Engineer: The target is an NlpC/P60 family protein from Burkholderiaceae: MNDRIVTRKQFVAEARTWMDTPFKMQGRLKGVGVDCAGLIIETARVLGLTEFDYTAYRRPKGDMMREFADDLMDPIRADEADAADVMLFRWGNHSTHIALLTGPRSVIHAHAPNRKVVEHDLSDDMLRFLERAYHIRGIV

The starting minibinder is: SFQELVERIKSLEEQVKNGEISFNEFDDAVEDALDDLYDSGAYDEYVTIEAMRIEFPFEYDRLLNQ

The two are predicted to dock like this:
């Protein structure tokens, strides 16, 4: 498929079609339910970037979210992260979260406090919990 | 009951603020509760507790940086 290379703009545009999709652990269906990893996975799948899915993963515990991200993406410096790059946050042994950048200081993510997919500015508070940033393979 | 769980988590948050337990001890305790809620199919309760766990680190971090 000629869609194996995707622009940053194309990836963000597809992710934005998931706006307001309810948060649901292990959800993978637009308009019905999606979790933080699911948003990124399904956006990549729709655009032809990957044939994988972690459907066997149920609830991330410990390092599972980082292992998922490390397996699927290339680590980058946080100060190089831009639209269509990914940020992984950690607050504790198990408390992790993954969000997609829509610009240098903005994110779209499936977010439990808002109970849905939302897009908002990336705060300094959130950045203090940044564990790792990633580039999704195949995005230019 | 679910309300008792919510009050227990709030109590754990206070213990973190007071230095009685660490973030990781809090996070481990909340993770056990989330497992129980998930396994029992109590998904609305699950999302409520997960939201509390995500929000608390920011509250605590803001207190430390005043």
């Amino acid at each position: 498929m000629n869609d194996r290379i995707v622009t940053r703009k194309q990836f963000v545009a597809e992710a934005r079609t998931w706006m307001d999709t309810p948060f649901k652990m292990q959800g993978r269906l637009k308009g019905v339910g999606v979790d933080c990893a699911g948003l990124i996975i399904e956006t990549a799948r729709v655009l032809g970037l990957t044939e994988f899915d972690y459907t066997a993963y149920r609830r991330p515990k410990g390092d599972m979210m980082r292992e998922f991200a490390d397996d699927l993406m290339d680590p980058i410096r946080a100060d190089e992260a831009d639209a269509a790059d990914v940020m992984l946050f950690r607050w504790g042994n198990h408390s992790t979260h993954i969000a997609l950048l829509t610009g240098p200081r903005s994110v779209i993510h499936a977010h439990a406090p808002n109970r849905k997919v939302v897009e908002h500015d990336l705060s300094d508070d959130m950045l203090r919990f940044l564990e790792r940033a990633y580039h999704i393979r195949g995005i230019v | 009951s679910f309300q008792e769980l919510v009050e227990r988590i709030k109590s754990l948050e206070e213990q973190v603020k007071n230095g009685e337990i660490s973030f990781n001890e809090f996070d481990d305790a909340v993770e056990d509760a989330l497992d129980d809620l998930y396994d029992s199919g109590a998904y609305d309760e699950y999302v409520t507790i997960e939201a509390m766990r995500i929000e608390f680190p920011f509250e605590y971090d803001r207190l430390l940086n005043q």

How does it sit?

Analyst: Every structure and outcome here is computed, not measured. On binder helix 2, Asp27 hydrogen-bonds to the target's backbone from Asn93 to Ser95, while Glu31 and Asp35 form salt bridges with target Arg59. Helix 3 lies across target Met25, Ala112, Pro113, Trp91 and Phe129.

Engineer: What if the binder changes aspartate 35 to leucine, tyrosine 46 to isoleucine and isoleucine 54 to glutamate?

Analyst: Predicted binding is far weaker, with no reliable placement. Leucine cannot keep the salt bridges to target Arg59 and Lys61, isoleucine lacks the hydroxyl that bonds Arg59, and glutamate brings charge beside target Pro113. Any could contribute.

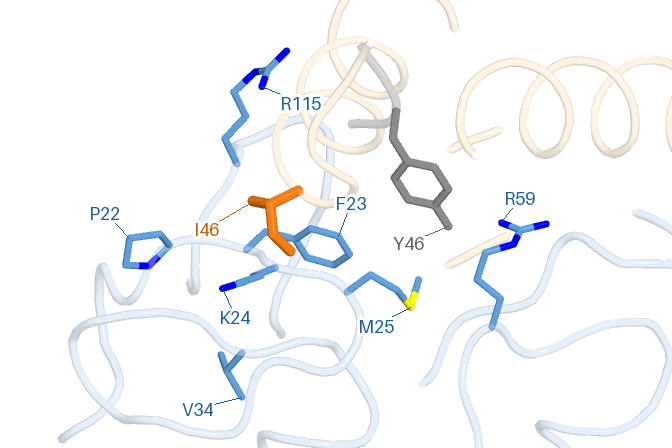
Tyrosine 46 (gray) to isoleucine (orange), overlaid on the earlier pose near target Met25 and Arg59 (blue). Here and below, any dashes link polar atoms that lie close in one sampled model; the discussion ignores those that don't recur across predictions.

Engineer: And aspartate 27 to leucine, leucine 34 to aspartate and aspartate 35 to glutamate?

Analyst: That design ranks far lower and finds no dependable pose. Removing Asp27's hydrogen bonds to the target loop is one plausible cause.

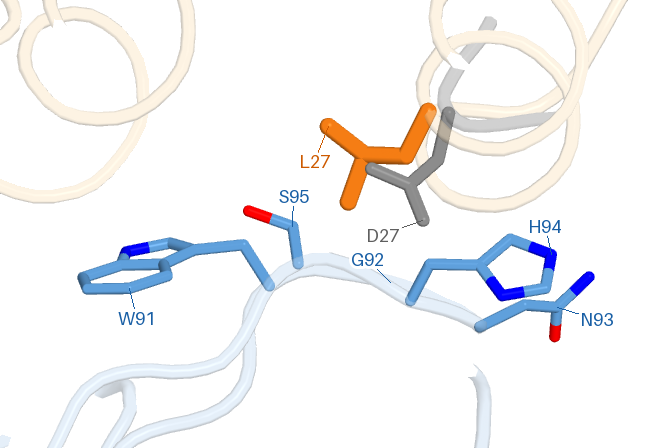
Aspartate 27 to leucine, overlaid on the earlier pose beside target Asn93, His94 and Ser95.

Engineer: Serine 11 to glutamate, isoleucine 54 to glutamine and phenylalanine 58 to valine?

Analyst: It is expected to be a much weaker binder, and its placement is uncertain. Ser11 has no steady target contact, so suspicion falls on losing Ile54's hydrophobic contact with target Pro113 and Phe58's with target Trp91, Met126 and Phe129.

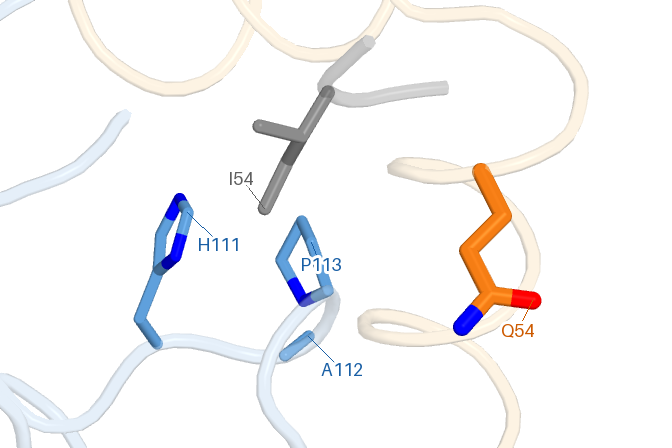
Isoleucine 54 to glutamine, overlaid on the earlier pose near target Pro113.

Engineer: What about arginine 53 to lysine alone?

Analyst: It is predicted to be very damaging. Arginine rests against target Ser95, near the like-charged Arg59. Lysine keeps the charge, yet no trustworthy pose emerges, and the contacts don't explain why.

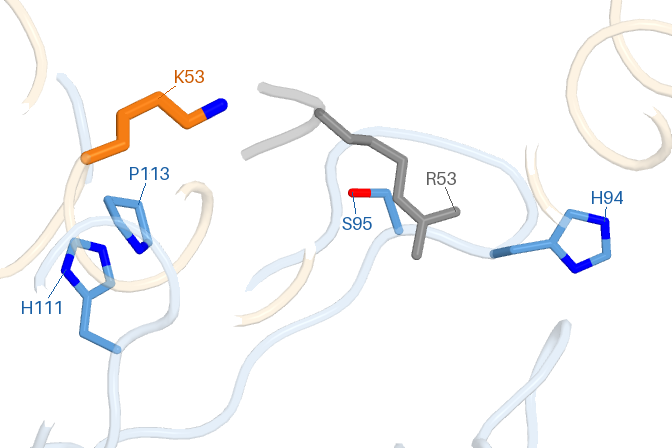
Arginine 53 to lysine, overlaid on the earlier pose near target His94 and Ser95.

Engineer: Glutamate 31 to tyrosine?

Analyst: The change is predicted to be tolerated, without gain, so it isn't kept. The ring lies against target Arg59, Lys61 and His94, perhaps offsetting two lost salt bridges: Glu31's to Arg59 and binder Asp35's to Lys61.

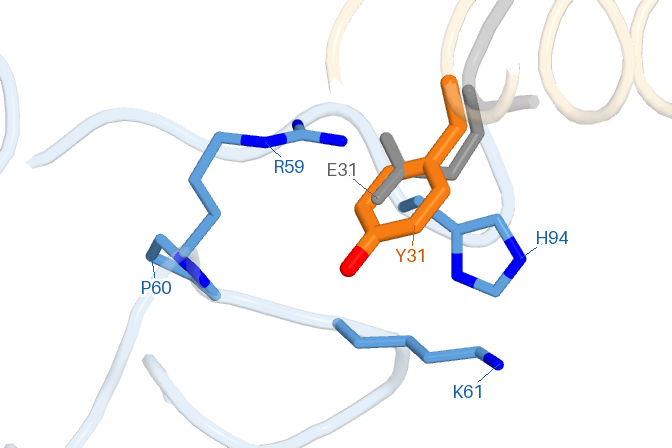
Glutamate 31 to tyrosine, with target Arg59, Lys61 and His94.

Engineer: Aspartate 35 to proline, tyrosine 46 to isoleucine and aspartate 61 to glycine?

Analyst: This design underperforms in silico. Positions 35 and 61 give up salt bridges to target Arg59, Lys61 and Arg128, while Ile46 touches target Met25 but not Arg59. Proline and glycine may also destabilize the helices.

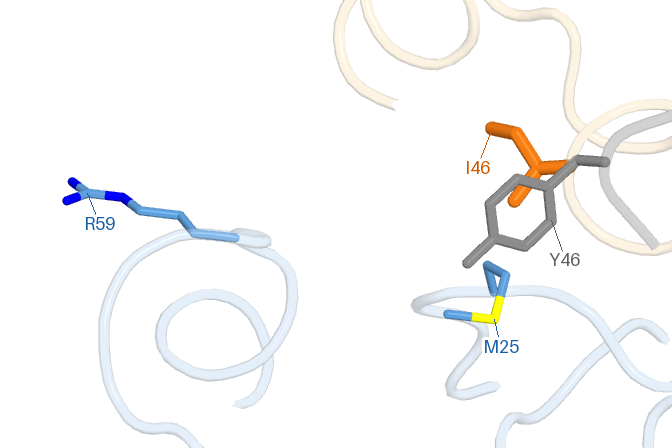
Tyrosine 46 to isoleucine, with target Met25 and Arg59.

Engineer: How about the binder's phenylalanine 23 to isoleucine, alanine 51 to valine and arginine 62 to glutamine?

Analyst: Predicted binding is much weaker, without a convincing pose. Phe23 and Arg62 only graze the target, whereas Ala51 sits against target Ala112 and Pro113. Valine may crowd that spot, though nothing isolates it.

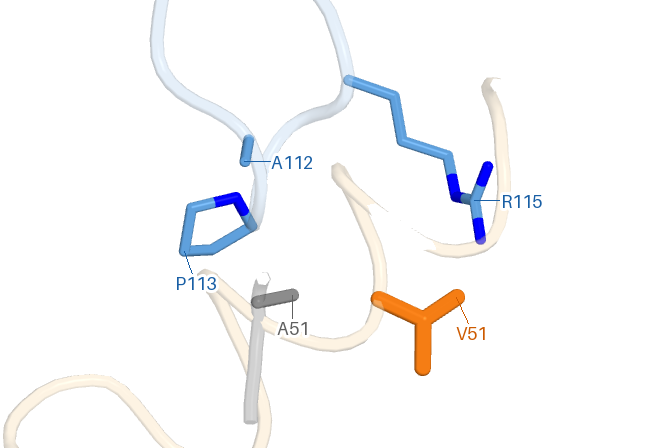
Alanine 51 to valine, overlaid on the earlier pose near target Ala112 and Pro113.

Engineer: Tyrosine 38 to phenylalanine, glutamate 50 to tyrosine and proline 57 to valine?

Analyst: It ranks higher and replaces the start as the running best. Phe38 trades a hydrogen bond with target Gln26 for packing, Tyr50 stays against target Ala112, and Val57 reaches target Phe129 as well as Trp91. Binder Ile54 also gains Trp91. Broader hydrophobic contact and a helix freed of proline could both help.

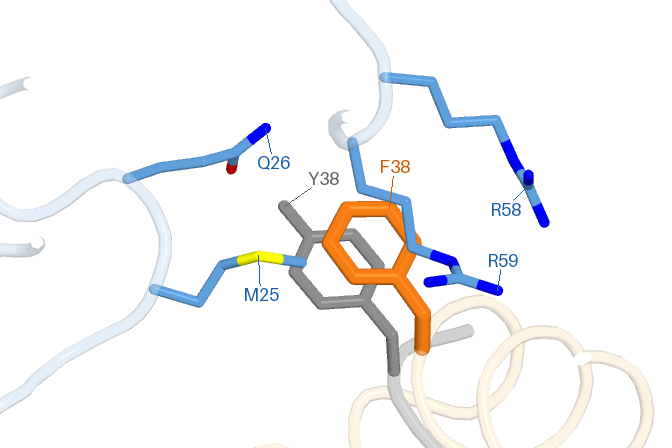
Tyrosine 38 to phenylalanine, with target Met25, Gln26 and Arg59.

Engineer: From there, leucine 34 to glutamate and aspartate 35 to tyrosine?

Analyst: A weaker binder is expected. Glu34 makes no lasting contact, and Tyr35 merely brushes target Arg59, where aspartate paired with both Arg59 and Lys61. Binder Glu31 loses its salt bridge too. This basic patch seems to favor well-placed acids.

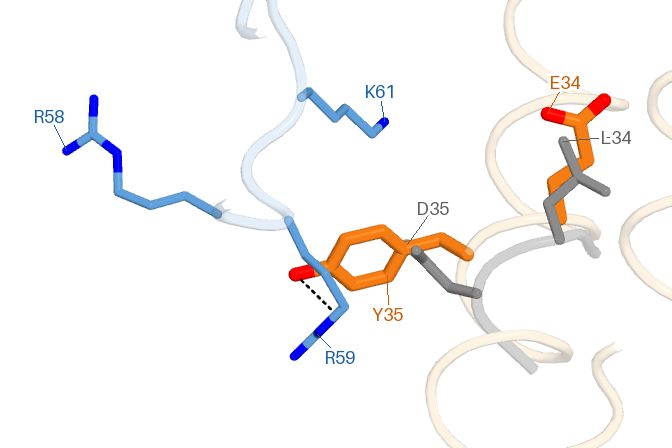
Aspartate 35 to tyrosine and leucine 34 to glutamate, with target Arg59 and Lys61.

Engineer: Alanine 29 to valine with arginine 53 to lysine?

Analyst: The pair outperforms the running best in silico, and both changes stay. Arg53 only skims target His94 and Ser95 here, whereas lysine lies against target Trp91 and hydrogen-bonds to its backbone and to Ser95. Val29 has no steady target contact. Since lysine alone ranks far lower in the starting design, its effect apparently depends on the intervening changes or on Val29.

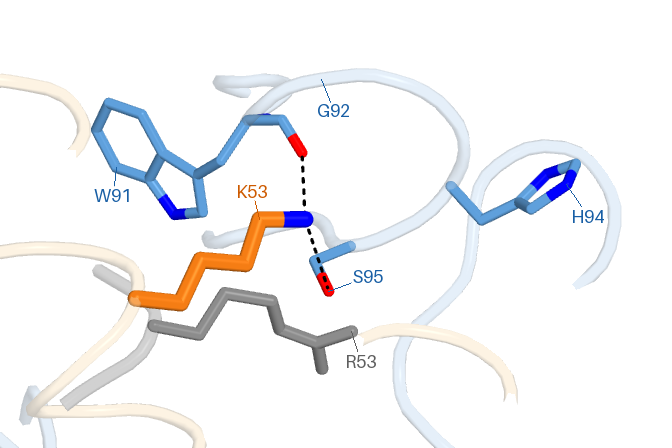
Arginine 53 to lysine, with target Trp91 and Ser95.

Engineer: Tyrosine 43 to asparagine?

Analyst: Predicted binding is stronger, making this the running best. Tyrosine leans on target Met25 and Gln26, while asparagine contacts target Lys24 and Met25 and hydrogen-bonds to Met25's backbone. A short polar side chain probably suits this accessible backbone, although contacts elsewhere shift too.

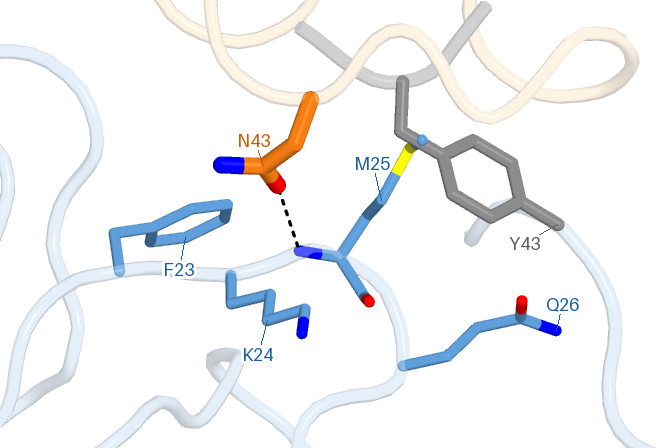
Tyrosine 43 to asparagine, with target Lys24, Met25 and Gln26.

Engineer: The binder's phenylalanine 23 to histidine?

Analyst: It ranks lower. Phenylalanine now rests on target Gly92, and the smaller, more polar histidine loses that contact. A new salt bridge from binder Asp39 to target Arg58 apparently doesn't compensate.

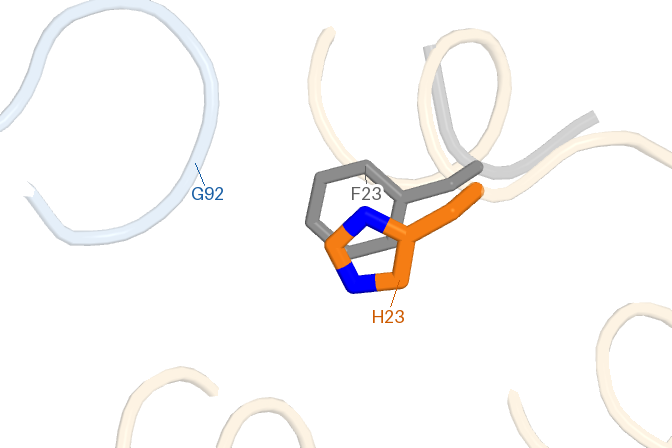
Phenylalanine 23 to histidine, with target Gly92.

Engineer: Tyrosine 50 to histidine, lysine 53 to methionine and phenylalanine 58 to methionine?

Analyst: Together they are predicted to be damaging. In the running best, Tyr50 packs against target Trp91 and hydrogen-bonds to it and to target Thr96's backbone; histidine retains only the contact with target Ala112. Met53 loses lysine's hydrogen bonds, and Met58 no longer reaches target Asp125. The missing polar bonds are a likely cause.

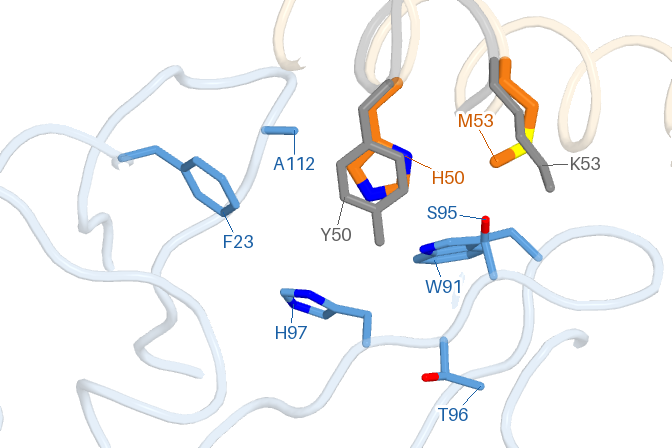
Tyrosine 50 to histidine and lysine 53 to methionine, with target Trp91, Ser95 and Thr96.

Engineer: Leucine 34 to arginine, glycine 41 to tyrosine and isoleucine 54 to tyrosine?

Analyst: The design underperforms in silico. Tyr54 keeps isoleucine's partners, target Trp91, His111 and Pro113, and Tyr41 hardly reaches the target. Arg34 loses leucine's contact with target Arg59, and binder Glu31's salt bridge and Tyr46's packing there disappear, suggesting charge repulsion.

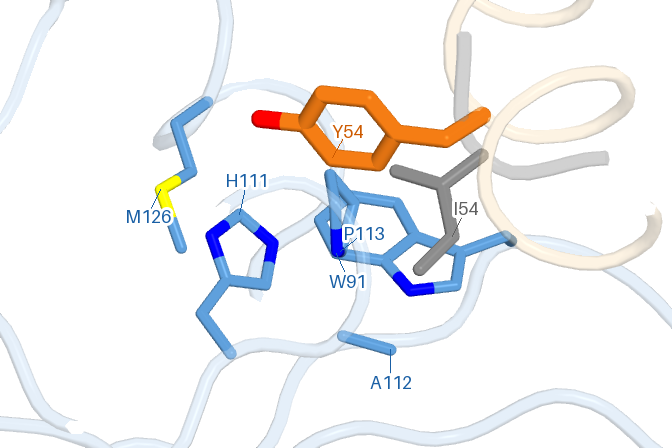
Isoleucine 54 to tyrosine, with target Trp91, His111 and Pro113.

Engineer: Asparagine 24 to aspartate?

Analyst: Predicted binding is essentially unchanged, and asparagine stays. Either side chain hydrogen-bonds to target Asn93, so the charge seems to matter little.

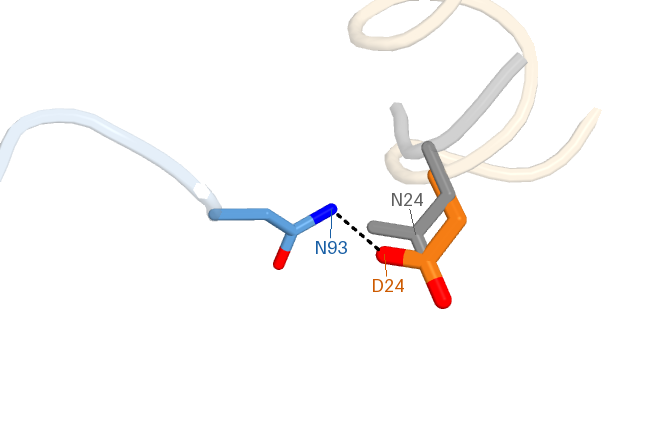
Asparagine 24 to aspartate, with target Asn93.

Engineer: Tyrosine 50 to histidine with alanine 51 to isoleucine?

Analyst: It ranks far lower. His50 again loses the bonds to target Trp91 and Thr96. Ile51 touches target Ala112 as well as Pro113, but binder Thr48 loses its hydrogen bond to target Arg115. Extra bulk may nudge the helix, though the two changes can't be separated.

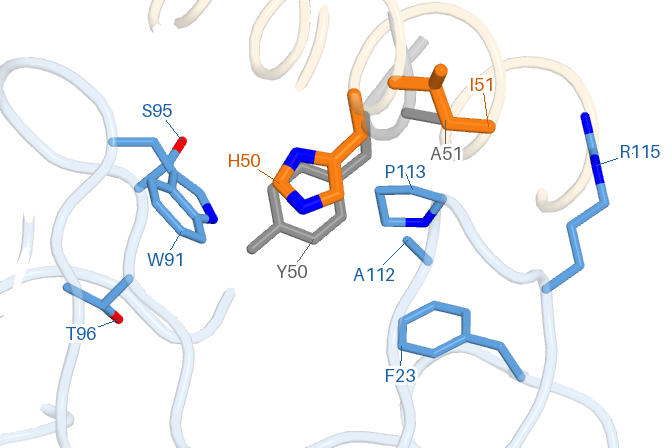
Tyrosine 50 to histidine and alanine 51 to isoleucine, with target Trp91, Ala112 and Pro113.

Engineer: Which design is best overall?

Analyst: The one combining alanine 29 to valine, tyrosine 38 to phenylalanine, tyrosine 43 to asparagine, glutamate 50 to tyrosine, arginine 53 to lysine and proline 57 to valine. It ranks far above the start, with a confidently predicted interface: SFQELVERIKSLEEQVKNGEISFNEFDDVVEDALDDLFDSGANDEYVTIYAMKIEFVFEYDRLLNQ

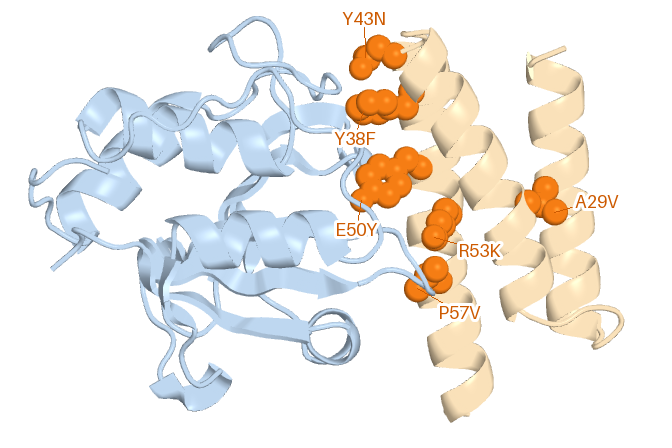
The final complex, with the target pale blue, the binder pale orange and changed side chains as orange spheres.

Engineer: What does this target want from a binder?

Analyst: The predictions favor hydrophobic binder residues at 54, 57 and 58 over target Trp91, Pro113, Met126 and Phe129, and aromatics at 38 and 46 against target Met25 and Arg59. Binder Phe23 covers target Gly92. An acid at 35 suits target Arg59 and Lys61, with leucine at 34 and either glutamate or tyrosine at 31.

They also favor hydrogen bonds to the target's backbone from binder Asp27, Asn43, Tyr50 and, in this setting, Lys53. They argue against histidine at 23 and, less certainly because those changes come in groups, against histidine at 50, charge at 34, extra bulk at 51 and strongly polar side chains at 54.